The target is a flavodoxin domain-containing protein from Eubacteriales, possibly a single domain of it.

Target sequence: MSEVVVIYQSKYGAAKKYAEWIAEALGADLFERRKIAPEKMMEYDTVIYGGGIYAGGIAGISLIGKNYERIKGKNIILFTCGLANTKVEENVKHIREGMEKALPKELMKQAKLYHFRGYMDYSNLTSVHKLMMKMMNNMIVKKPENEKTSEDREFIATYGKAVDFTDQSSIGELVEQYKKYHKVNPN

Starting minibinder: NDEKKVAKKLAKKFLKAFKKIAKKRKNKKKLGKKKIDKLERRMRREAFDFLNLAQYERSDDDDD

Predicted structure:
């Protein structure tokens, strides 16, 4: 009987955590992307989709992109999970540039977008990933202290560790904006 | 799209940015701060894109 559905694609990633937190906060139905047919979205007034960032795209986002004409009359909310600090505007811009390549332009204008941080275990990286991270760490450590950014300091502090950037409080704006929307657009 | 193709592309972009920074340090010329910051930001973005790929699980929406 929910007016809202939350759909995510994530097996072991952060998108599942955020989807669960959002669904609880909104009293929404919750589905993993690969376990439903696209027709399920037709049952809801609000569709929330989220996934992990992948090479500038979002896992499973084709559910939304391919079915846009069928759902464009609905309230559409999209969220991403990635490692980059989402408080840095240029990182958010980079994420959104990738979404624009994968999604219809009208969808990008319509949808409400939110960007969250996930987690990574550096100890499980391949040799290539470890080499790249070592090269980056060596370069950043050598910078003069007065030239190090807050992102540089975060990288140094987390290098080589299991890093959990997930933050339940970060869903607050999404939840508040939905409740504001619902007050103005009651069904 | 093949995950191996995406990984190779990201690694090439990272190395390109890294080599540009290293070459300019070898020349011992001072670069403008804005140009150095831009190159470092690009290298960082490419590294994060590569790390995000490690958590990627391929969408079942792709046809086999």
């Amino acid at each position: 009987m929910s007016e809202v559905v939350v759909i995510y694609q994530s097996k072991y990633g952060a998108a599942k955590k955020y989807a669960e937190w959002i669904a609880e906060a909104l009293g929404a139905d919750l589905f993993e992307r690969r376990k439903i047919a696209p027709e399920k979205m037709m049952e809801y007034d609000t569709v929330i989709y989220g996934g992990g960032i992948y090479a500038g795209g979002i896992a499973g986002i084709s559910l939304i992109g391919k079915n846009y004409e069928r759902i464009k009359g609905k309230n559409i909310i999209l969220f991403t999970c990635g490692l980059a600090n989402t408080k840095v505007e240029e990182n958010v811009k980079h994420i959104r540039e990738g979404m624009e390549k994968a999604l219809p332009k009208e969808l990008m204008k319509q949808a409400k977008l939110y960007h969250f941080r996930g987690y990574m275990d550096y100890s499980n990286l391949t040799s290539v990933h470890k080499l790249m991270m070592k090269m980056m760490n060596n370069m950043i450590v050598k910078k003069p202290e007065n030239e190090k950014t807050s992102e540089d300091r975060e990288f140094i502090a987390t290098y080589g560790k299991a890093v959990d950037f997930t933050d339940q409080s970060s869903i607050g704006e999404l939840v508040e904006q939905y409740k504001k929307y619902h007050k103005v657009n009651p069904n | 799209n093949d995950e191996k193709k995406v990984a190779k592309k990201l690694a090439k972009k990272f190395l390109k940015a890294f080599k540009k920074i290293a070459k300019k340090r070898k020349n011992k010329k001072k670069l403008g701060k804005k140009k150095i910051d831009k190159l470092e930001r690009r290298m960082r973005r490419e590294a994060f894109d590569f790390l995000n790929l490690a958590q990627y699980e391929r969408s079942d929406d792709d046809d086999d």

The binding outcomes here are computed from predicted structures, and neither is measured.

## Candidate 1: positions 45, 48 and 58

The binder receives asparagine in place of Arg45, leucine in place of Phe48 and leucine in place of Arg58. In the starting design, which is the first reference, Arg45 rests against the target's His94, Phe48 covers its Leu83 and Ala84, and Arg58 grazes its Gln9.

The predicted effect is neutral, and the reference stays. Asn45 still meets His94, the smaller Leu48 keeps Ala84 but loses Leu83, and Leu58 finds the target's Tyr54. Small gains and losses may cancel.

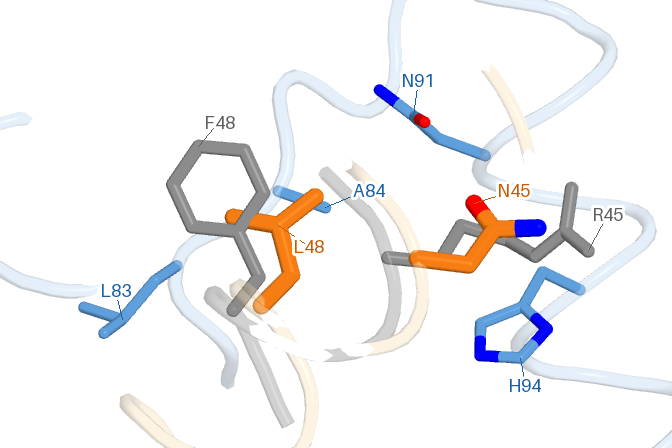
Leucine in place of Phe48 and asparagine in place of Arg45 near target Leu83, Ala84, Asn91 and His94, with old side chains gray, new ones orange and target residues blue. The close-ups each come from a single predicted structure, whose polar contacts are dashed; the discussion ignores those that don't recur across predictions.

## Candidate 2: position 11

Serine goes in place of Ala11, a residue in the binder's first helix that only brushes the target's Met132.

The modelled interaction gets stronger, and this candidate becomes the reference. Ser11 sits against Met132 and hydrogen-bonds to the target's His129. The likely benefit is a hydroxyl that reaches a polar partner while adding little bulk.

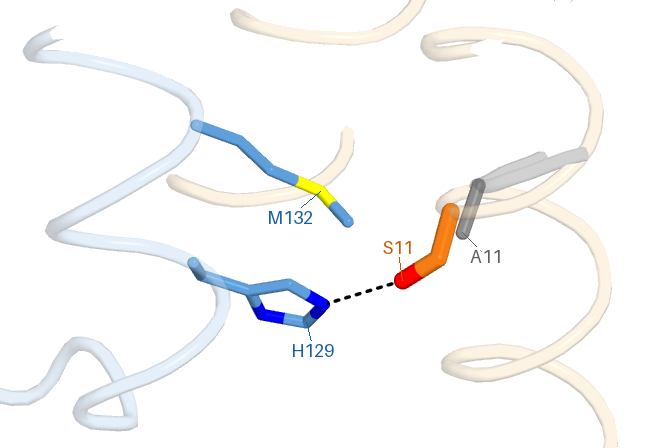
Serine in place of Ala11, with target His129 and Met132.

## Candidate 3: position 54

The mutation is glutamate in place of Ala54, which lies in the binder's second helix against the target's Asn124 and Leu125.

This candidate underperforms in silico and is dropped. Glu54 turns to the target's Thr126 and His129, hydrogen-bonding to the latter. Meanwhile, binder Leu51 loses target Tyr122, and binder Gln55 loses its bond to the target's Tyr119 backbone. A long, charged side chain seems to disturb a close fit that alanine allows.

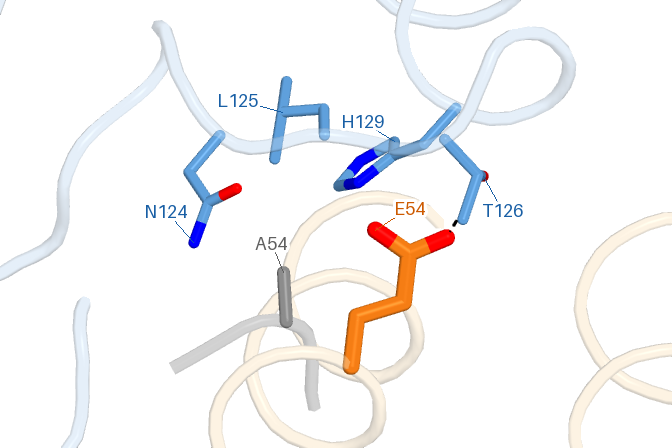
Glutamate in place of Ala54, with target Asn124, Leu125, Thr126 and His129.

## Candidate 4: positions 48 and 56

This candidate has tyrosine in place of Phe48 and glutamate in place of Tyr56. In the reference, Phe48 lies against the target's Leu83, Ala84 and Met120, while Tyr56 has only slight contact with its Ser10.

The pair is expected to help, and both mutations are carried forward. The binder shifts on the target, and Tyr48 keeps Leu83 and Ala84 while trading Met120 for Phe155. Glu56 hydrogen-bonds to the target's Ser10 and to the backbone of Lys11 and Gly13. In flavodoxin folds this loop typically holds a phosphate, so a carboxylate is a plausible match, although neither mutation is tested alone.

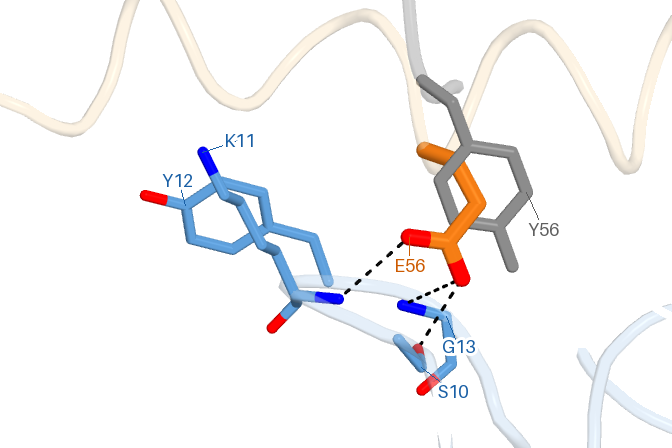
Glutamate in place of Tyr56, with target Ser10, Lys11, Tyr12 and Gly13.

## Candidate 5: positions 40, 56 and 58

The binder takes proline in place of Glu40, phenylalanine in place of Glu56 and glutamate in place of Arg58. Glu40 forms a salt bridge with the target's Lys143 but also lies near its like-charged Asp152. Glu56 holds the target's Ser10 loop, and Arg58 leans on its Tyr12 and Asn124.

The predicted effect is strongly negative, so the reference stands. The binder can no longer be placed with confidence, which leaves no new contacts to interpret. Proline may disrupt the second helix, and phenylalanine cannot make the hydrogen bonds of Glu56, but the responsibility cannot be divided among the mutations.

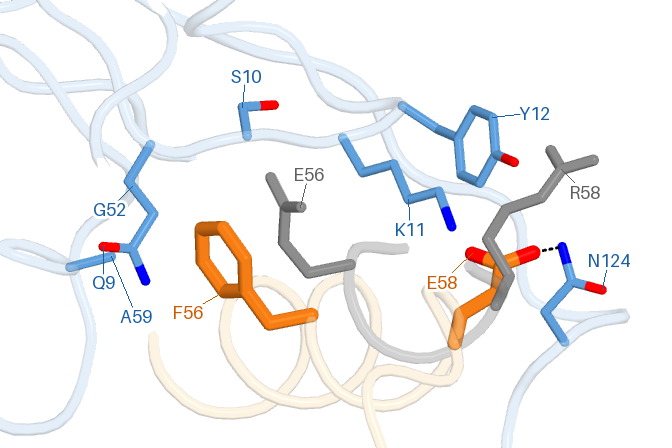
Phenylalanine in place of Glu56 and glutamate in place of Arg58, with target residues including Ser10, Lys11, Tyr12 and Asn124.

## Candidate 6: position 55

Glycine goes in place of Gln55. The glutamine lies against the target's Tyr119 and hydrogen-bonds to its Asn124 and the backbone of its Tyr12.

The modelled interaction gets weaker, and the candidate is set aside. Gly55 only skims Tyr12 and Asn124. The probable cost is the loss of the glutamine's bonds and packing, with nothing gained elsewhere.

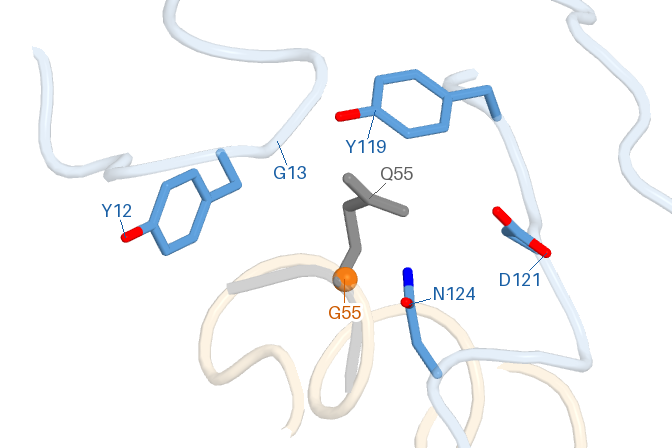
Glycine in place of Gln55, with target residues including Tyr12, Tyr119 and Asn124.

## Candidate 7: position 47

Here glycine stands in place of Ala47, whose methyl group meets the target's Met133 and Phe155 from the middle of the second helix.

The candidate performs about like the reference in silico and is not kept. Gly47 retains only a faint contact with Met133. Binder Asn52 gains target Leu83 and loses a bond to the target's Cys81 backbone. The methyl group appears dispensable in this setting.

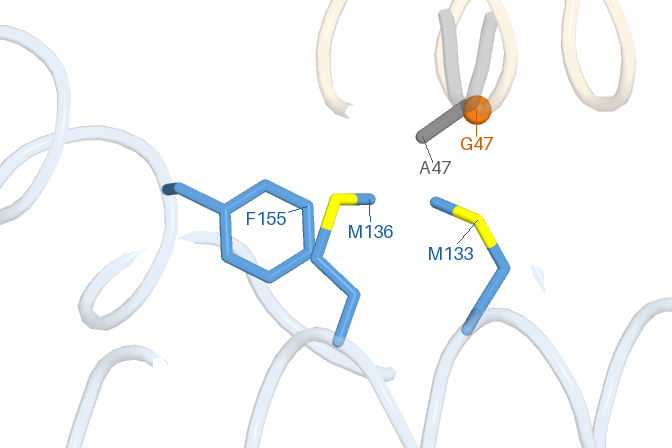
Glycine in place of Ala47, with target Met133, Met136 and Phe155.

## Candidate 8: position 40

Arginine in place of Glu40 reverses the charge of a residue that pairs with the target's Lys143 and sits close to its Asp152.

The predicted interaction is essentially unchanged, as is the reference. Arg40 lies along the target's Met139 and Lys143, now with a like charge beside the lysine, and binder Arg44 gains target Phe155. With target charges of both signs nearby, neither sign may have a clear advantage here.

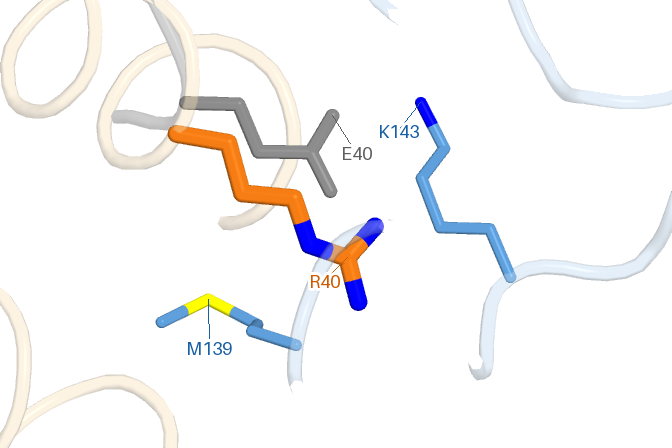
Arginine in place of Glu40, with target Met139 and Lys143.

## Candidate 9: positions 40, 50 and 55

The mutations are threonine in place of Glu40, isoleucine in place of Phe50 and glycine in place of Gln55. Glu40 is paired with the target's Lys143, and Phe50 contacts its His129, Met132 and Met133. Gln55 engages its Tyr12, Tyr119 and Asn124.

This combination outperforms the reference in silico and replaces it. Thr40 touches the target's Met139, Ile50 keeps the phenylalanine's partners, and Gly55 makes only light contact. The binder's Asp37 takes over the salt bridge to Lys143, and its Arg45 gains one to target Glu90. Since Gly55 alone is predicted to hurt, the other mutations probably offset its cost or change what position 55 needs.

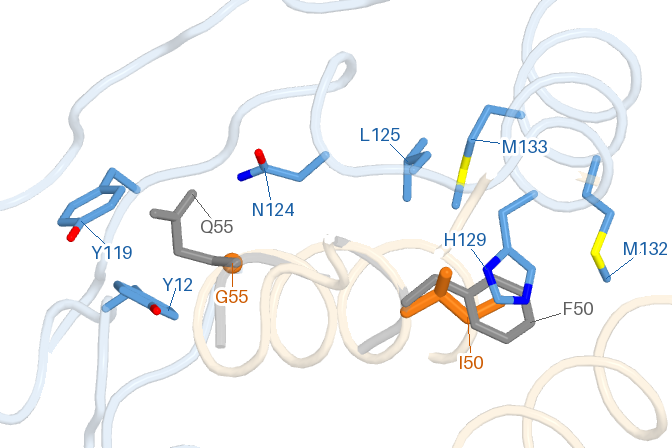
Isoleucine in place of Phe50 and glycine in place of Gln55, with target residues including Tyr12, Asn124, His129, Met132 and Met133.

## Candidate 10: positions 18, 37 and 44

This binder carries methionine in place of Phe18, tyrosine in place of Asp37 and lysine in place of Arg44. Phe18 rests on the target's Met135, and Asp37 pairs with its Lys143. Arg44 lies across the target's Met136 and Phe155 and forms salt bridges with its Glu151 and Asp152.

Together these are expected to hurt, and none is kept. Met18 reaches both Met135 and Met139 of the target, but Tyr37 gives up Lys143 and only grazes target Glu90. Lys44 holds Asp152 and loses Glu151. The missing salt bridges are a likely cause, as lysine spans neighboring carboxylates less readily than arginine.

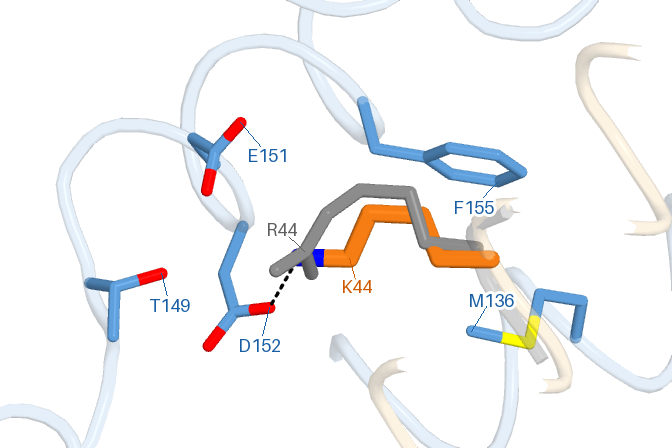
Lysine in place of Arg44, with target residues including Met136, Glu151, Asp152 and Phe155.

## Candidate 11: positions 44, 53 and 62

The binder has glutamine in place of Arg44, methionine in place of Leu53 and serine in place of Asp62. Arg44 engages the target's Met136, Glu151, Asp152 and Phe155. Leu53 touches its Tyr54, and Asp62 has no lasting partner on the target.

The predicted effect is negative, leaving the reference as it is. Gln44 keeps only Met136, whereas Met53 still meets Tyr54 and Ser62 remains free. The mutation at 44 is not isolated, but this result and the previous one both suggest that the acidic patch favors arginine.

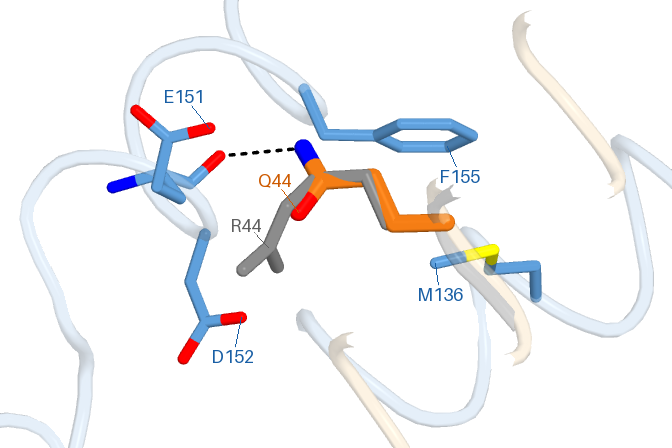
Glutamine in place of Arg44, with target Met136, Glu151, Asp152 and Phe155.

## Candidate 12: positions 37 and 58

Glutamate goes in place of Asp37 and lysine in place of Arg58. Asp37 pairs with the target's Lys143 near its Asp152, and Arg58, in a binder loop, touches the target's Asn124.

The modelled interaction holds about level, and neither mutation is adopted. Glu37 preserves the salt bridge, while Lys58 makes no stable contact. Either acid seems to serve at 37, and the contact from 58 may contribute little.

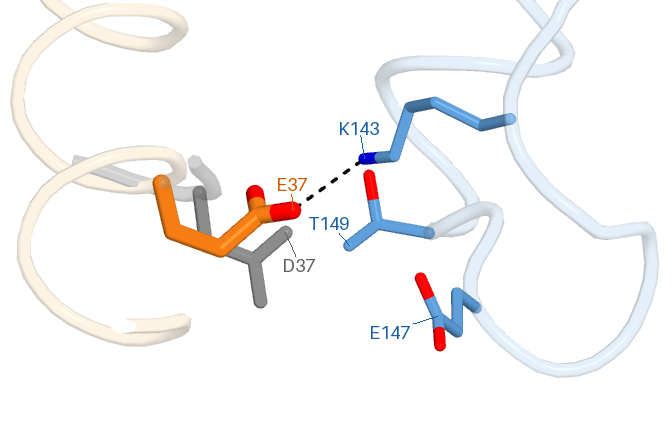
Glutamate in place of Asp37, with target Lys143, Glu147 and Thr149.

## Candidate 13: position 51

The mutation is isoleucine in place of Leu51, which nestles among the target's Met120, Tyr122, Leu125 and Met133.

No clear change is predicted, so the leucine stays. Ile51 keeps these partners and adds the target's Leu83. This hydrophobic pocket appears to accept either branching pattern in a side chain of this size.

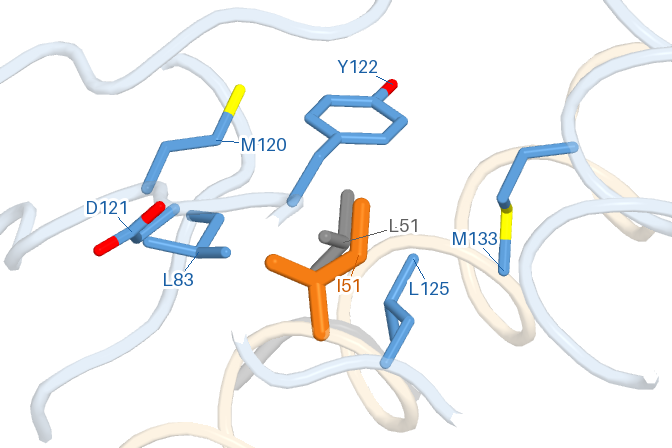
Isoleucine in place of Leu51, with target residues including Leu83, Met120, Tyr122, Leu125 and Met133.

## Candidate 14: positions 25, 53 and 57

This candidate has aspartate in place of Arg25, alanine in place of Leu53 and lysine in place of Glu57. Arg25 brushes the target's Met139 and Lys142, Leu53 rests on its Tyr54, and Glu57 grazes its Tyr12.

The result is roughly a tie in silico, and the reference is retained. Asp25 has no consistent contact, Ala53 still reaches Tyr54, and Lys57 just meets the target's Asn124. The charge reversals probably matter little because both sit at the fringe of the interface.

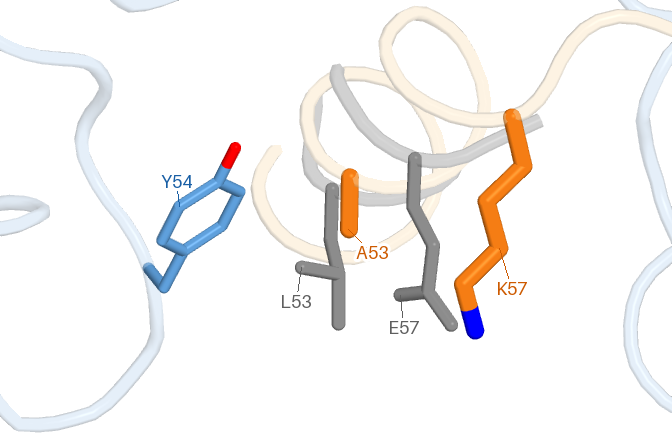
Lysine in place of Glu57 and alanine in place of Leu53, with target Tyr54.

## Candidate 15: positions 5, 43 and 45

The binder takes alanine in place of Lys5, leucine in place of Met43 and phenylalanine in place of Arg45. Lys5 has no regular target contact, and Met43 lies against the target's Met136 and Met139. Arg45 touches the target's His94 and forms a salt bridge with its Glu90.

The predicted effect is positive, making this the reference. Ala5 stays clear of the target, and Leu43 keeps both methionines. Phe45 gives up the salt bridge but spreads over the target's Ala84, Asn91, His94 and Ile95. Burying an aromatic ring there is a plausible source of the gain, though the mutations are only tested together.

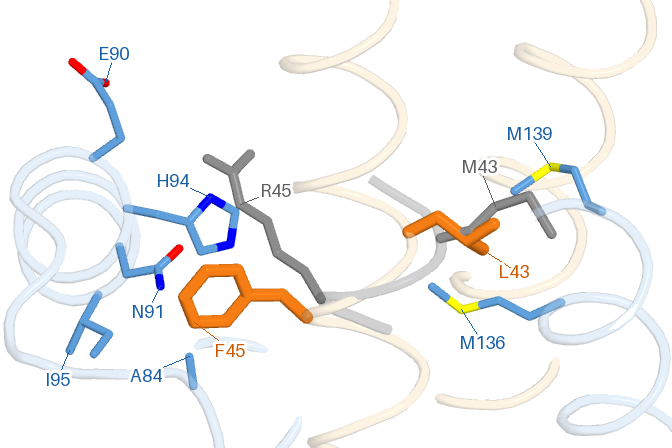
Phenylalanine in place of Arg45 and leucine in place of Met43, with target residues including Ala84, Asn91, His94, Ile95, Met136 and Met139.

## Candidate 16: position 43

Phenylalanine goes in place of Leu43, which sits against the target's Met136 and Met139.

The modelled interaction gets much weaker, and the leucine is kept. Phe43 touches the same methionines, but binder Phe14 loses target Met133, and binder Arg41 loses target Glu90 and Asn91. The rigid ring may crowd a space that suits leucine or methionine, although the contacts do not fully explain so large a drop.

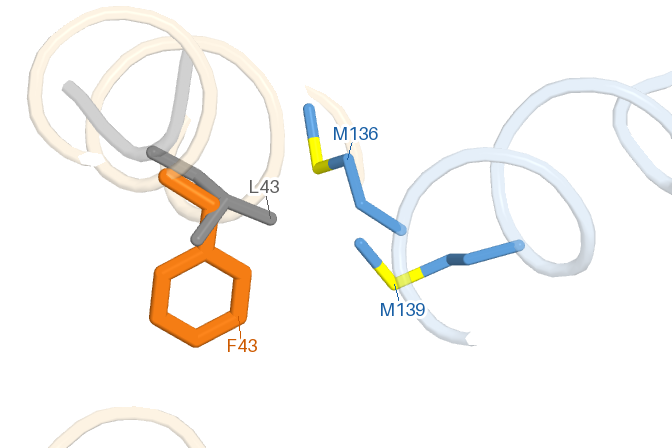
Phenylalanine in place of Leu43, with target Met136 and Met139.

## The final design and the target's preferences

The best design overall is candidate 15, which has a confidently modelled interface and far outperforms the start in silico. It carries Ala5, Ser11, Thr40, Leu43, Phe45, Tyr48, Ile50, Gly55 and Glu56.

Final sequence: NDEKAVAKKLSKKFLKAFKKIAKKRKNKKKLGKKKIDKLTRRLRFEAYDILNLAGEERSDDDDD

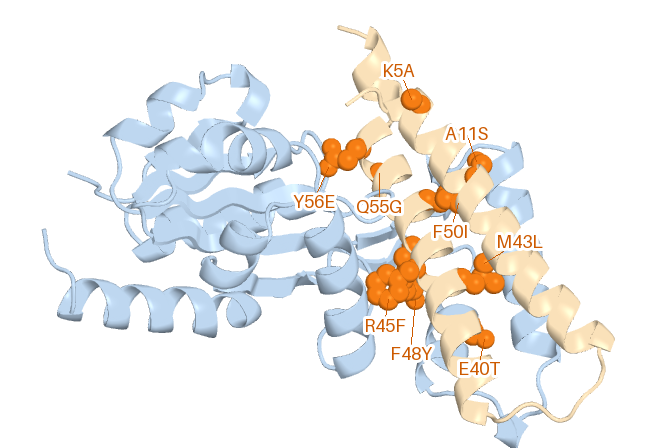
The whole final complex, with the target pale blue, the binder pale orange and the side chains that differ from the start as orange spheres.

The predictions favor hydrophobic cover for the target's methionine-rich helix, from Met132 to Met139, supplied by binder Phe14, Leu15, Phe18, Ile21, Leu43 and Ile50. Binder position 51 suits leucine or isoleucine in the pocket by target Met120 and Tyr122. Aromatic rings at binder 45 and 48 feature in the improved designs, covering the target's Leu83, Ala84, His94 and Ile95.

Around this core, the favored polar residues are serine at binder 11 for target His129, arginine at 44 for target Glu151 and Asp152, and glutamate at 56 for the target's Ser10 to Gly13 loop. Binder Asn52 adds hydrogen bonds to the target backbone at Ile53 and Cys81. Support for Arg44, Glu56 and the aromatic rings comes from combined mutations, so it is less direct than that for Ser11.

The predictions argue against phenylalanine at binder 43, glutamate at 54 and replacing Gln55 with glycine as a lone mutation. They also disfavor the combinations that remove Arg44, and most strongly the one that puts proline at 40 while removing Glu56 and Arg58.